Side-chain changes in a minibinder against a PTS EIIB domain

The starting design is a 63-residue minibinder with two helices, and it has no reliably modelled position on its target, a PTS EIIB type-4 domain-containing protein from Bacillota. Every structure and outcome here is computed, with nothing measured in the laboratory.

Target sequence: MSIVLARIDDRLIHGQVMTSWLNYTGANRIIIIDDETANDTFLKMIVTSVAPANIKTEVFGTNDGVDAIKQLTEADKVIILAKSPEVYVALTNQGISLEKINIGGMGAKEGRTKFYKNISASSAEKESLKKLVDAGAAVTIQIIAEDKAIDVAKLLT

Starting design: GLSPAERRAKIARLEREQSRILREYRRVLDDEDAGKLTPEEARAKRADIAARLRRVVDEIKAQ

Predicted structure:
């Protein structure tokens, strides 16, 4: 399986959490899908420069990200990072199969309400999560790899 | 104007400053993960770092 983790995290890459997941998954690549970051040379520079030096890290907008994922080979072990569940809905709508989706970071901000412990979501984000569950993805909250995974499907009802 | 050698030296200085600023950004991420910064404090520090980095990047482009 070329995709070893598909994660939602507002902060995209941050060291302590990413070190845990990189070790757990054995990933050799990170693909960040975020239109804002991909379209801002400055933000892209920040993200790529603070990523782990030994891991190939790329930033794409949604359409380019779909193309990049479709070109993955059996040698690729990829962590996908996005800031919101709607990105993963867009990926599935464009033919990317996602068996599991991890929620690691969706913090409080305008438009979101508390969803589960430190995870907050807007109504639109909850609708996107429901679409992913209905499409057959196992959606779980799990901050670091050592945590017990919490089933999101039961929280949406 | 700057001679070619002076321009190369200025660019090298600016690139070292860019690297220092990017290491600062990484430390802010680590400090937030460790609970040494609140999310609000970390966001403010990242915004300050981004502004400083933009100034350095623009100066490099101007050479």

Target residues are always labelled as such, and all others belong to the binder. Each mutant is made from, and compared with, the working design, meaning the best one so far.

(1) Asp33Ala removes a carboxylate from the first helix, at a position with no assignable contacts. Predicted affinity decreases. The mutant's placement is also uncertain, so no particular interaction accounts for the loss.

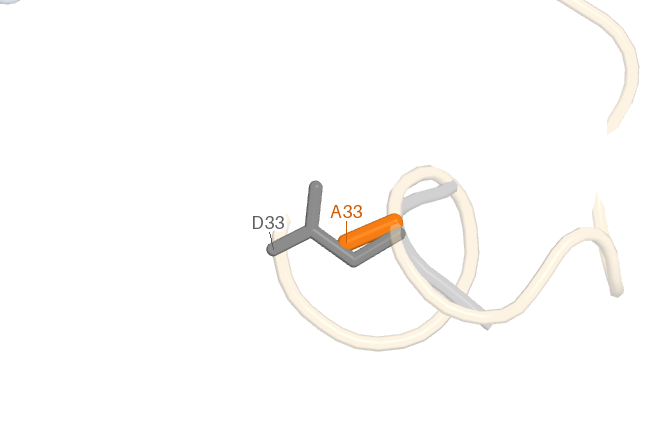
Asp33Ala, with the old side chain gray and the new one orange; target residues, blue in close-ups, are too distant to appear here. Dashes in these pictures mark polar contacts in a single prediction; the text counts only contacts that most of the models share.

(2) Glu32Gln turns the neighbouring acid, also without a known partner, into a neutral amide of similar size. The result is a decrease in predicted affinity. The charge may matter, but there is no dependable structure to show how.

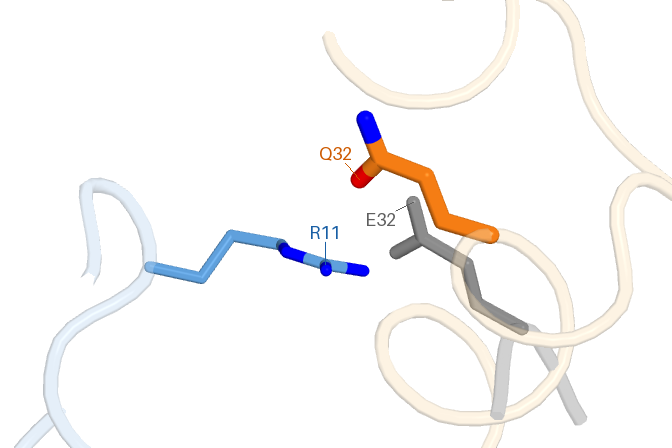
Glu32Gln, shown with target Arg11.

(3) Arg26Tyr puts an aromatic ring in place of a flexible cation on the first helix, whose contacts are undefined. Predicted affinity falls, and the tyrosine cannot be placed well enough to say why.

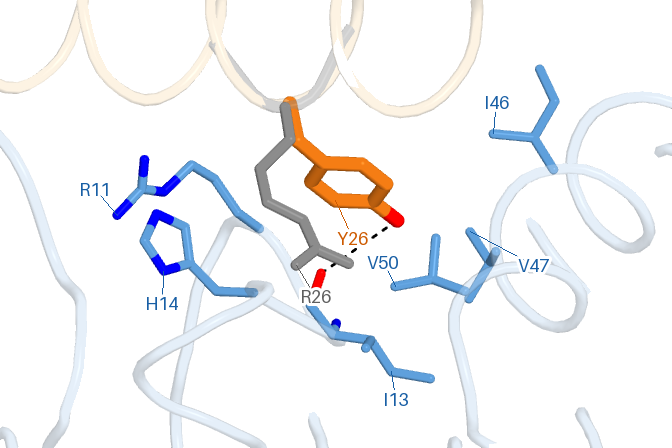
Arg26Tyr, overlaid near target Arg11, His14, Ile46 and Val50.

(4) Glu32Asp + Asp33Thr shortens one acid and replaces the other with a branched alcohol; neither original residue has an established contact. Together they lower predicted affinity. The binding geometry remains unresolved, and the two effects cannot be separated.

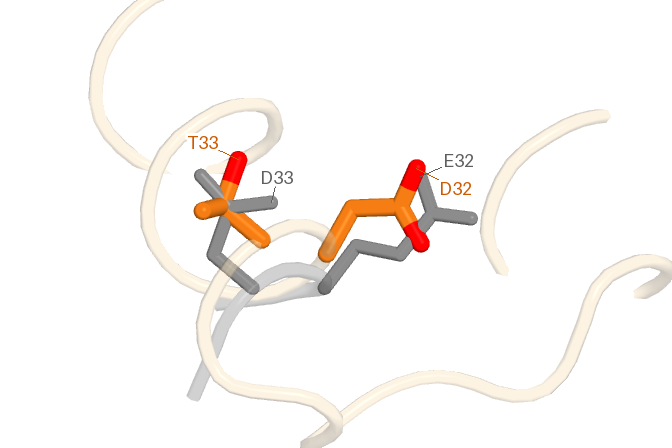
Glu32Asp + Asp33Thr in overlay, with no target residue near enough to draw.

(5) Ile21Leu + Asp33Ala moves a hydrocarbon branch and removes an acid, at two first-helix positions with unknown partners. Predicted affinity decreases, with no trustworthy contacts to inspect. Since Asp33Ala is unfavourable alone, this says little about Leu21.

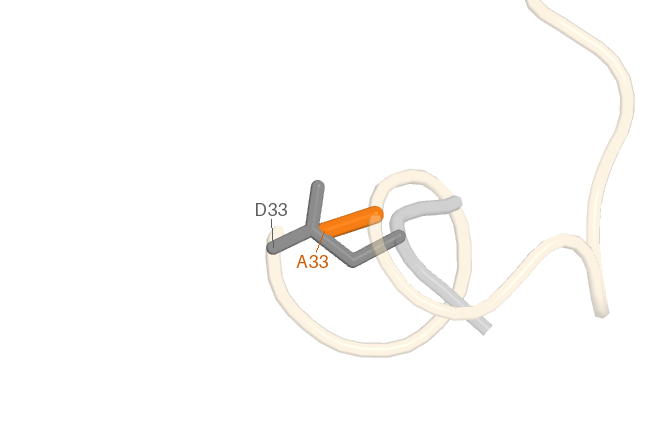
The Asp33Ala change in overlay, with no target residue in range.

(6) Gln18Ala + Leu22Phe + Asp33Glu trims an amide, enlarges a hydrophobic residue and lengthens an acid, none of them yet located against the target. The combination decreases predicted affinity. The binder still lacks a clear orientation, and no single change can be blamed.

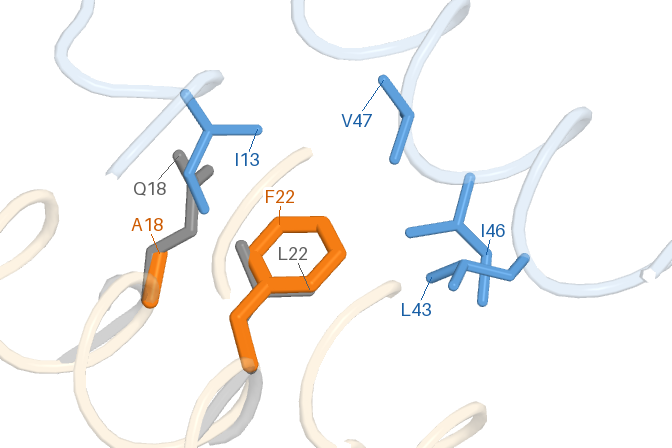
Gln18Ala and Leu22Phe, overlaid near target Ile13, Leu43, Ile46 and Val47.

(7) Glu32Ala + Asp33Asn neutralizes both adjacent acids, whose partners remain undefined. Predicted affinity goes down, without a structural explanation. The starting sequence is still the working design.

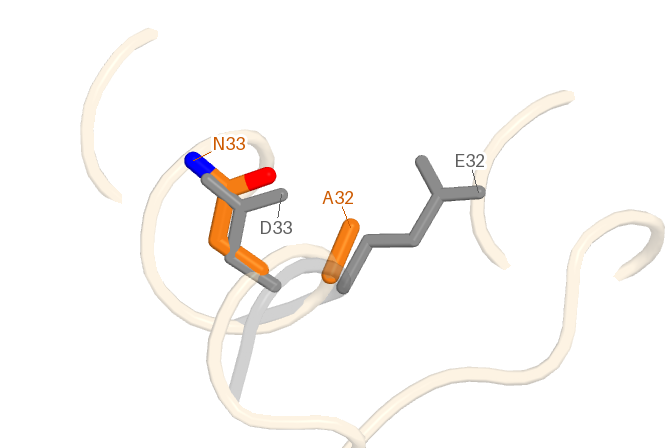
Glu32Ala + Asp33Asn in overlay, with no target residue close by.

(8) Leu29Phe + Ala50Leu enlarges one nonpolar side chain on each helix, neither with known contacts. Predicted affinity increases, and both changes are carried forward. The binder now has a defined position: Phe29 lies against target Arg11 and His14, while Leu50, on the second helix, meets target Phe42 and Ile46. Leucine plausibly covers hydrophobic surface that alanine is too short to reach, although this mutant alone cannot divide the credit.

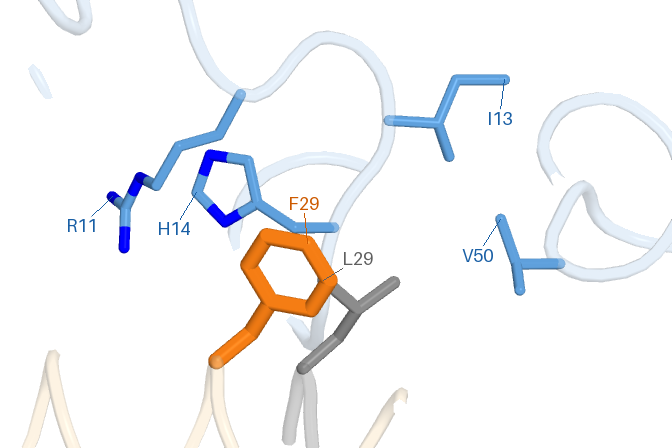
Leu29Phe, shown with target Arg11, Ile13, His14 and Val50.

(9) Phe29Leu + Leu50Tyr removes the ring beside target Arg11 and His14 and adds one at the position touching target Phe42 and Ile46. Predicted affinity is essentially unchanged, so the working design stays. Leu29 keeps only target His14, while Tyr50 retains both partners. Asp33 gains packing and a hydrogen bond with target His14, and Leu53 reaches target Met45. Against this, Arg43 loses its hydrogen bond to the backbone of target Ala108, and Arg54 its salt bridge to target Asp40. This mutant differs from the start only at position 50, which suggests that a large side chain there is enough for the earlier gain.

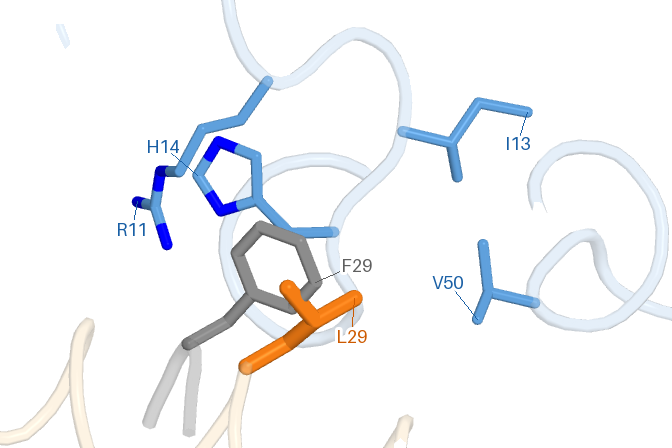
Phe29Leu, shown with target Arg11, Ile13, His14 and Val50.

(10) Arg26Trp + Val57Ile alters residues that rest on target Val50 and target Phe42, respectively. Predicted affinity decreases sharply, and the binder loses its defined position. A rigid indole may fit poorly where arginine can bend, but the isoleucine could also contribute.

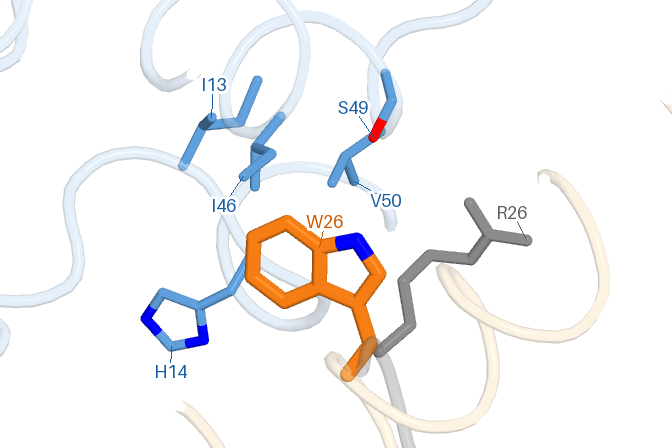
Arg26Trp, shown with target His14, Ile46, Ser49 and Val50.

(11) Arg26Ile + Asp33Trp + Leu53Phe replaces the arginine on target Val50, the acid paired with target Arg11, and the leucine against target Phe42 and Ile46. A large decrease in predicted affinity follows, with no reliable new contacts. Tryptophan cannot maintain the salt bridge, and the added rings may crowd the interface, though the three effects are entangled.

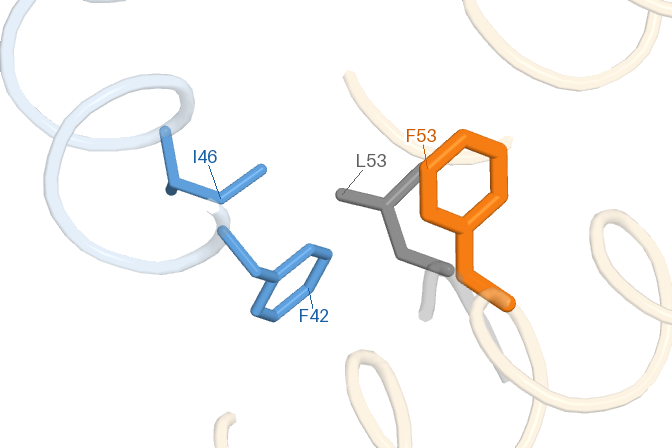
Leu53Phe, overlaid beside target Phe42 and Ile46.

(12) Phe29Val + Leu50Thr puts short, beta-branched residues at the position touching target Arg11 and His14 and the one touching target Phe42 and Ile46. Predicted affinity decreases, and the placement becomes uncertain. Threonine, like alanine, may offer too little nonpolar surface where leucine and tyrosine both serve. Both new residues are also relatively poor helix formers.

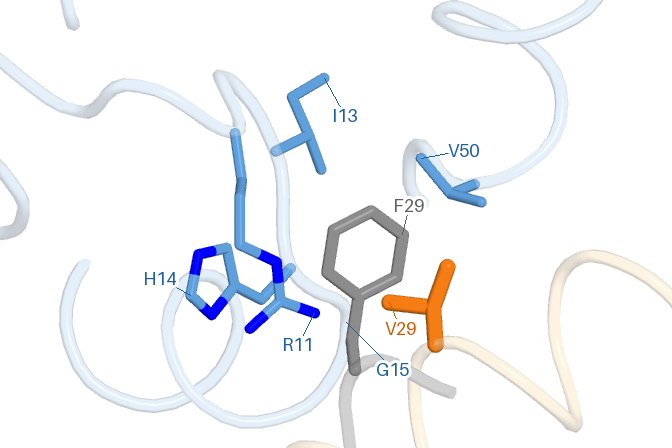
Phe29Val, shown with target Arg11, Ile13, His14 and Val50.

(13) Leu22Thr + Tyr25Ile changes a leucine that grazes target Ile46 and Ser49, and a tyrosine that leans on target Ile46. Predicted affinity drops steeply. No dependable arrangement remains, perhaps because two smaller side chains leave the first helix unable to cover that hydrophobic surface.

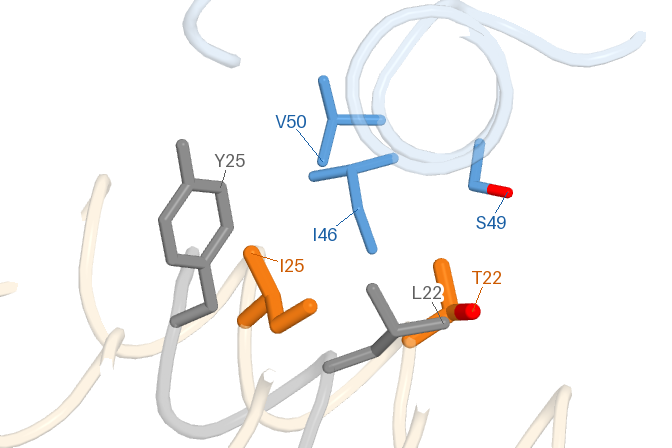
Leu22Thr + Tyr25Ile, shown with target Ile46, Ser49 and Val50.

(14) Arg26Lys + Phe29Leu + Asp33Ala alters, in order, the contact with target Val50, the packing against target Arg11 and His14, and the salt bridge to target Arg11. The decrease in predicted affinity is large, and the new contacts cannot be assigned. Leu29 is tolerated in mutant 9, whereas Asp33Ala is unfavourable in mutant 1, so the lost acid is a likely contributor. Lysine's effect is unknown.

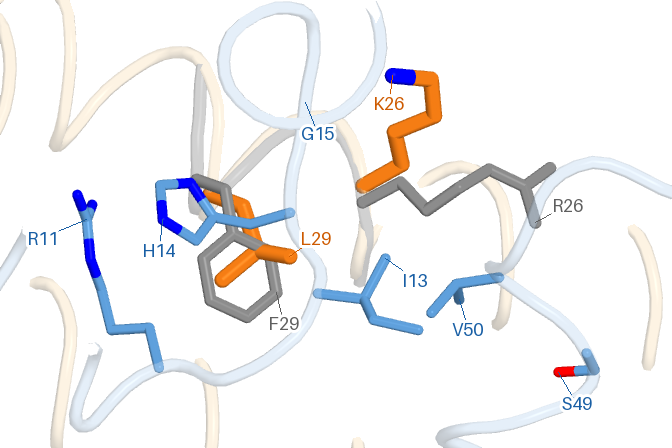
Arg26Lys and Phe29Leu, overlaid near target Arg11, His14, Ser49 and Val50.

(15) Val57Tyr enlarges a second-helix residue in contact with target Phe42. This single change increases predicted affinity and joins the working design. Tyr57 keeps that contact, extends to target Met45 and forms a hydrogen bond with target Thr41. Its length probably lets it cover more of the target helix while offering a hydroxyl to a polar neighbour.

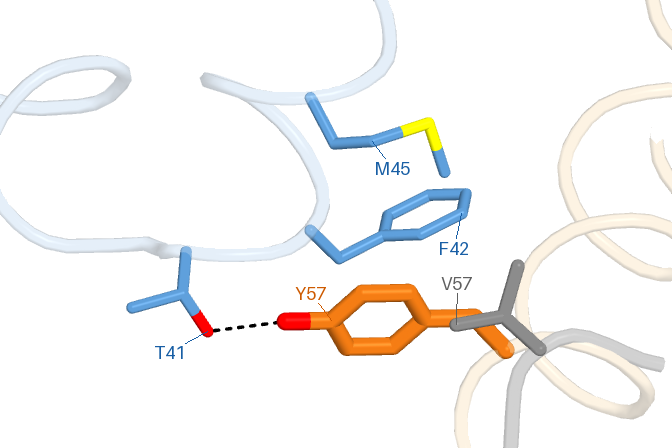
Val57Tyr, shown with target Thr41, Phe42 and Met45.

(16) Gln18Phe + Leu22Phe + Phe29Leu replaces a glutamine just brushing target Met45, a leucine in slight contact with target Ile46 and Ser49, and the ring on target Arg11 and His14. Predicted affinity rises, and all three changes are kept. Phe18 sits against target Met45, Phe22 spans target Ile46, Ser49 and Val50, and Leu29 meets target Val50. Asp33 gains a hydrogen bond to target His14, while Leu53 parts from target Ile46 and Tyr57 loses its hydrogen bond to target Thr41. The two new rings probably fill loosely packed space. Leu22Phe also occurs in the unfavourable mutant 6, so any benefit from it may depend on the surrounding residues.

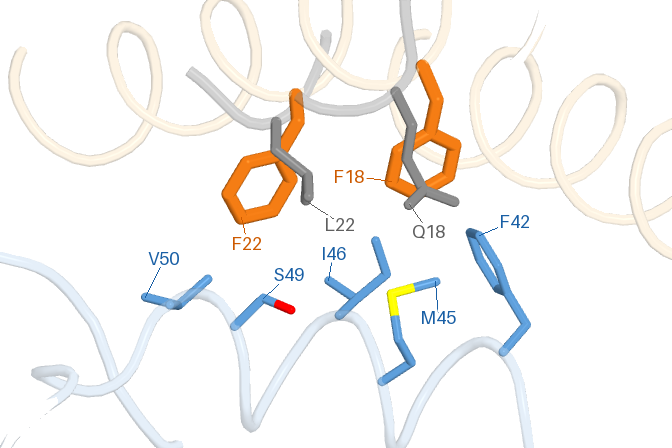
Gln18Phe and Leu22Phe, shown with target Phe42, Met45, Ile46, Ser49 and Val50.

(17) Leu53Asp substitutes an acid for the leucine lying against target Phe42. Predicted affinity decreases greatly, and the binder can no longer be placed reliably. The likely cost is lost hydrophobic packing, together with the penalty for stripping water from a carboxylate beside a nonpolar ring.

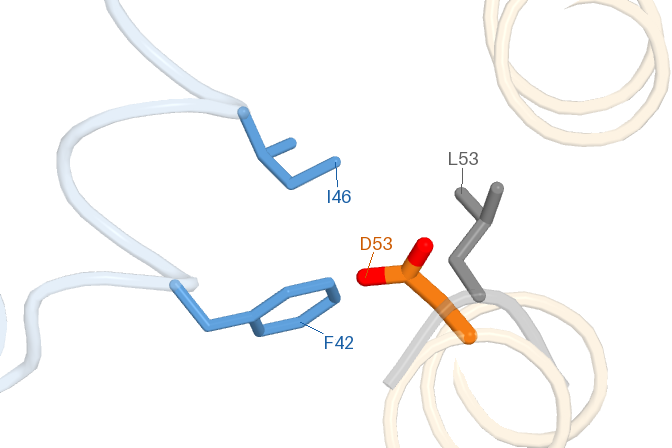
Leu53Asp, overlaid beside target Phe42 and Ile46.

(18) Glu32Gln + Asp33Gln neutralizes two acids that each form a salt bridge with target Arg11. Glu32 also lies along that arginine, while Asp33 rests on target His14 and hydrogen-bonds to it and to the backbone of target Gln16. Predicted affinity falls a long way. Gln32 only skims target Arg11 and His14, and Gln33 touches target Gln16. The loss of the salt bridges and hydrogen bonds apparently outweighs the relief of a like-charge approach between binder Arg46 and target Arg11.

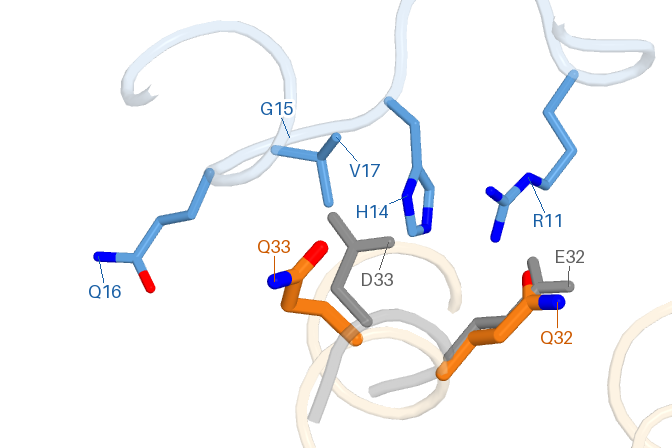
Glu32Gln + Asp33Gln, shown with target Arg11, His14, Gly15, Gln16 and Val17.

The best design overall is mutant 16, which carries Gln18Phe + Leu22Phe + Ala50Leu + Val57Tyr relative to the start, with position 29 back at leucine. Its predicted affinity is far higher than the starting design's, and its interface is modelled with confidence.

Final design: GLSPAERRAKIARLEREFSRIFREYRRVLDDEDAGKLTPEEARAKRADILARLRRVYDEIKAQ

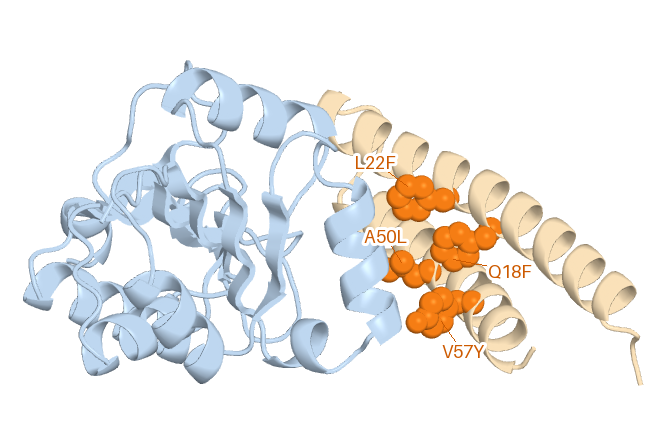
The whole final complex, with the target pale blue, the binder pale orange and the side chains that differ from the start as orange spheres.

The predictions favour a binder that covers the target's helical hydrophobic patch of Phe42, Met45, Ile46 and Val50 with large nonpolar or aromatic side chains from both helices. Phe18, Phe22, Tyr25 and Leu29 do this from the first helix, and Leu50, Leu53 and Tyr57 from the second. The most direct evidence supports tyrosine over valine at binder position 57, leucine over aspartate at 53, and a large residue such as leucine or tyrosine at 50. Position 29 does not appear to need a ring.

Beside this patch, the predictions favour acids at binder positions 32 and 33, which pair with target Arg11, with Asp33 also engaging target His14 and the backbone of target Gln16. Arginines supply further modelled contacts, though their individual worth is less certain: Arg26 to the backbone of target Ser49, Arg43 to the backbone of target Ala108, and Arg54 to target Asp40.

The predictions argue against neutralizing the acid pair or placing an acid against target Phe42. They also disfavour an aromatic residue at binder position 26 and, on the evidence of paired changes only, smaller beta-branched residues at 22, 25, 29 and 50.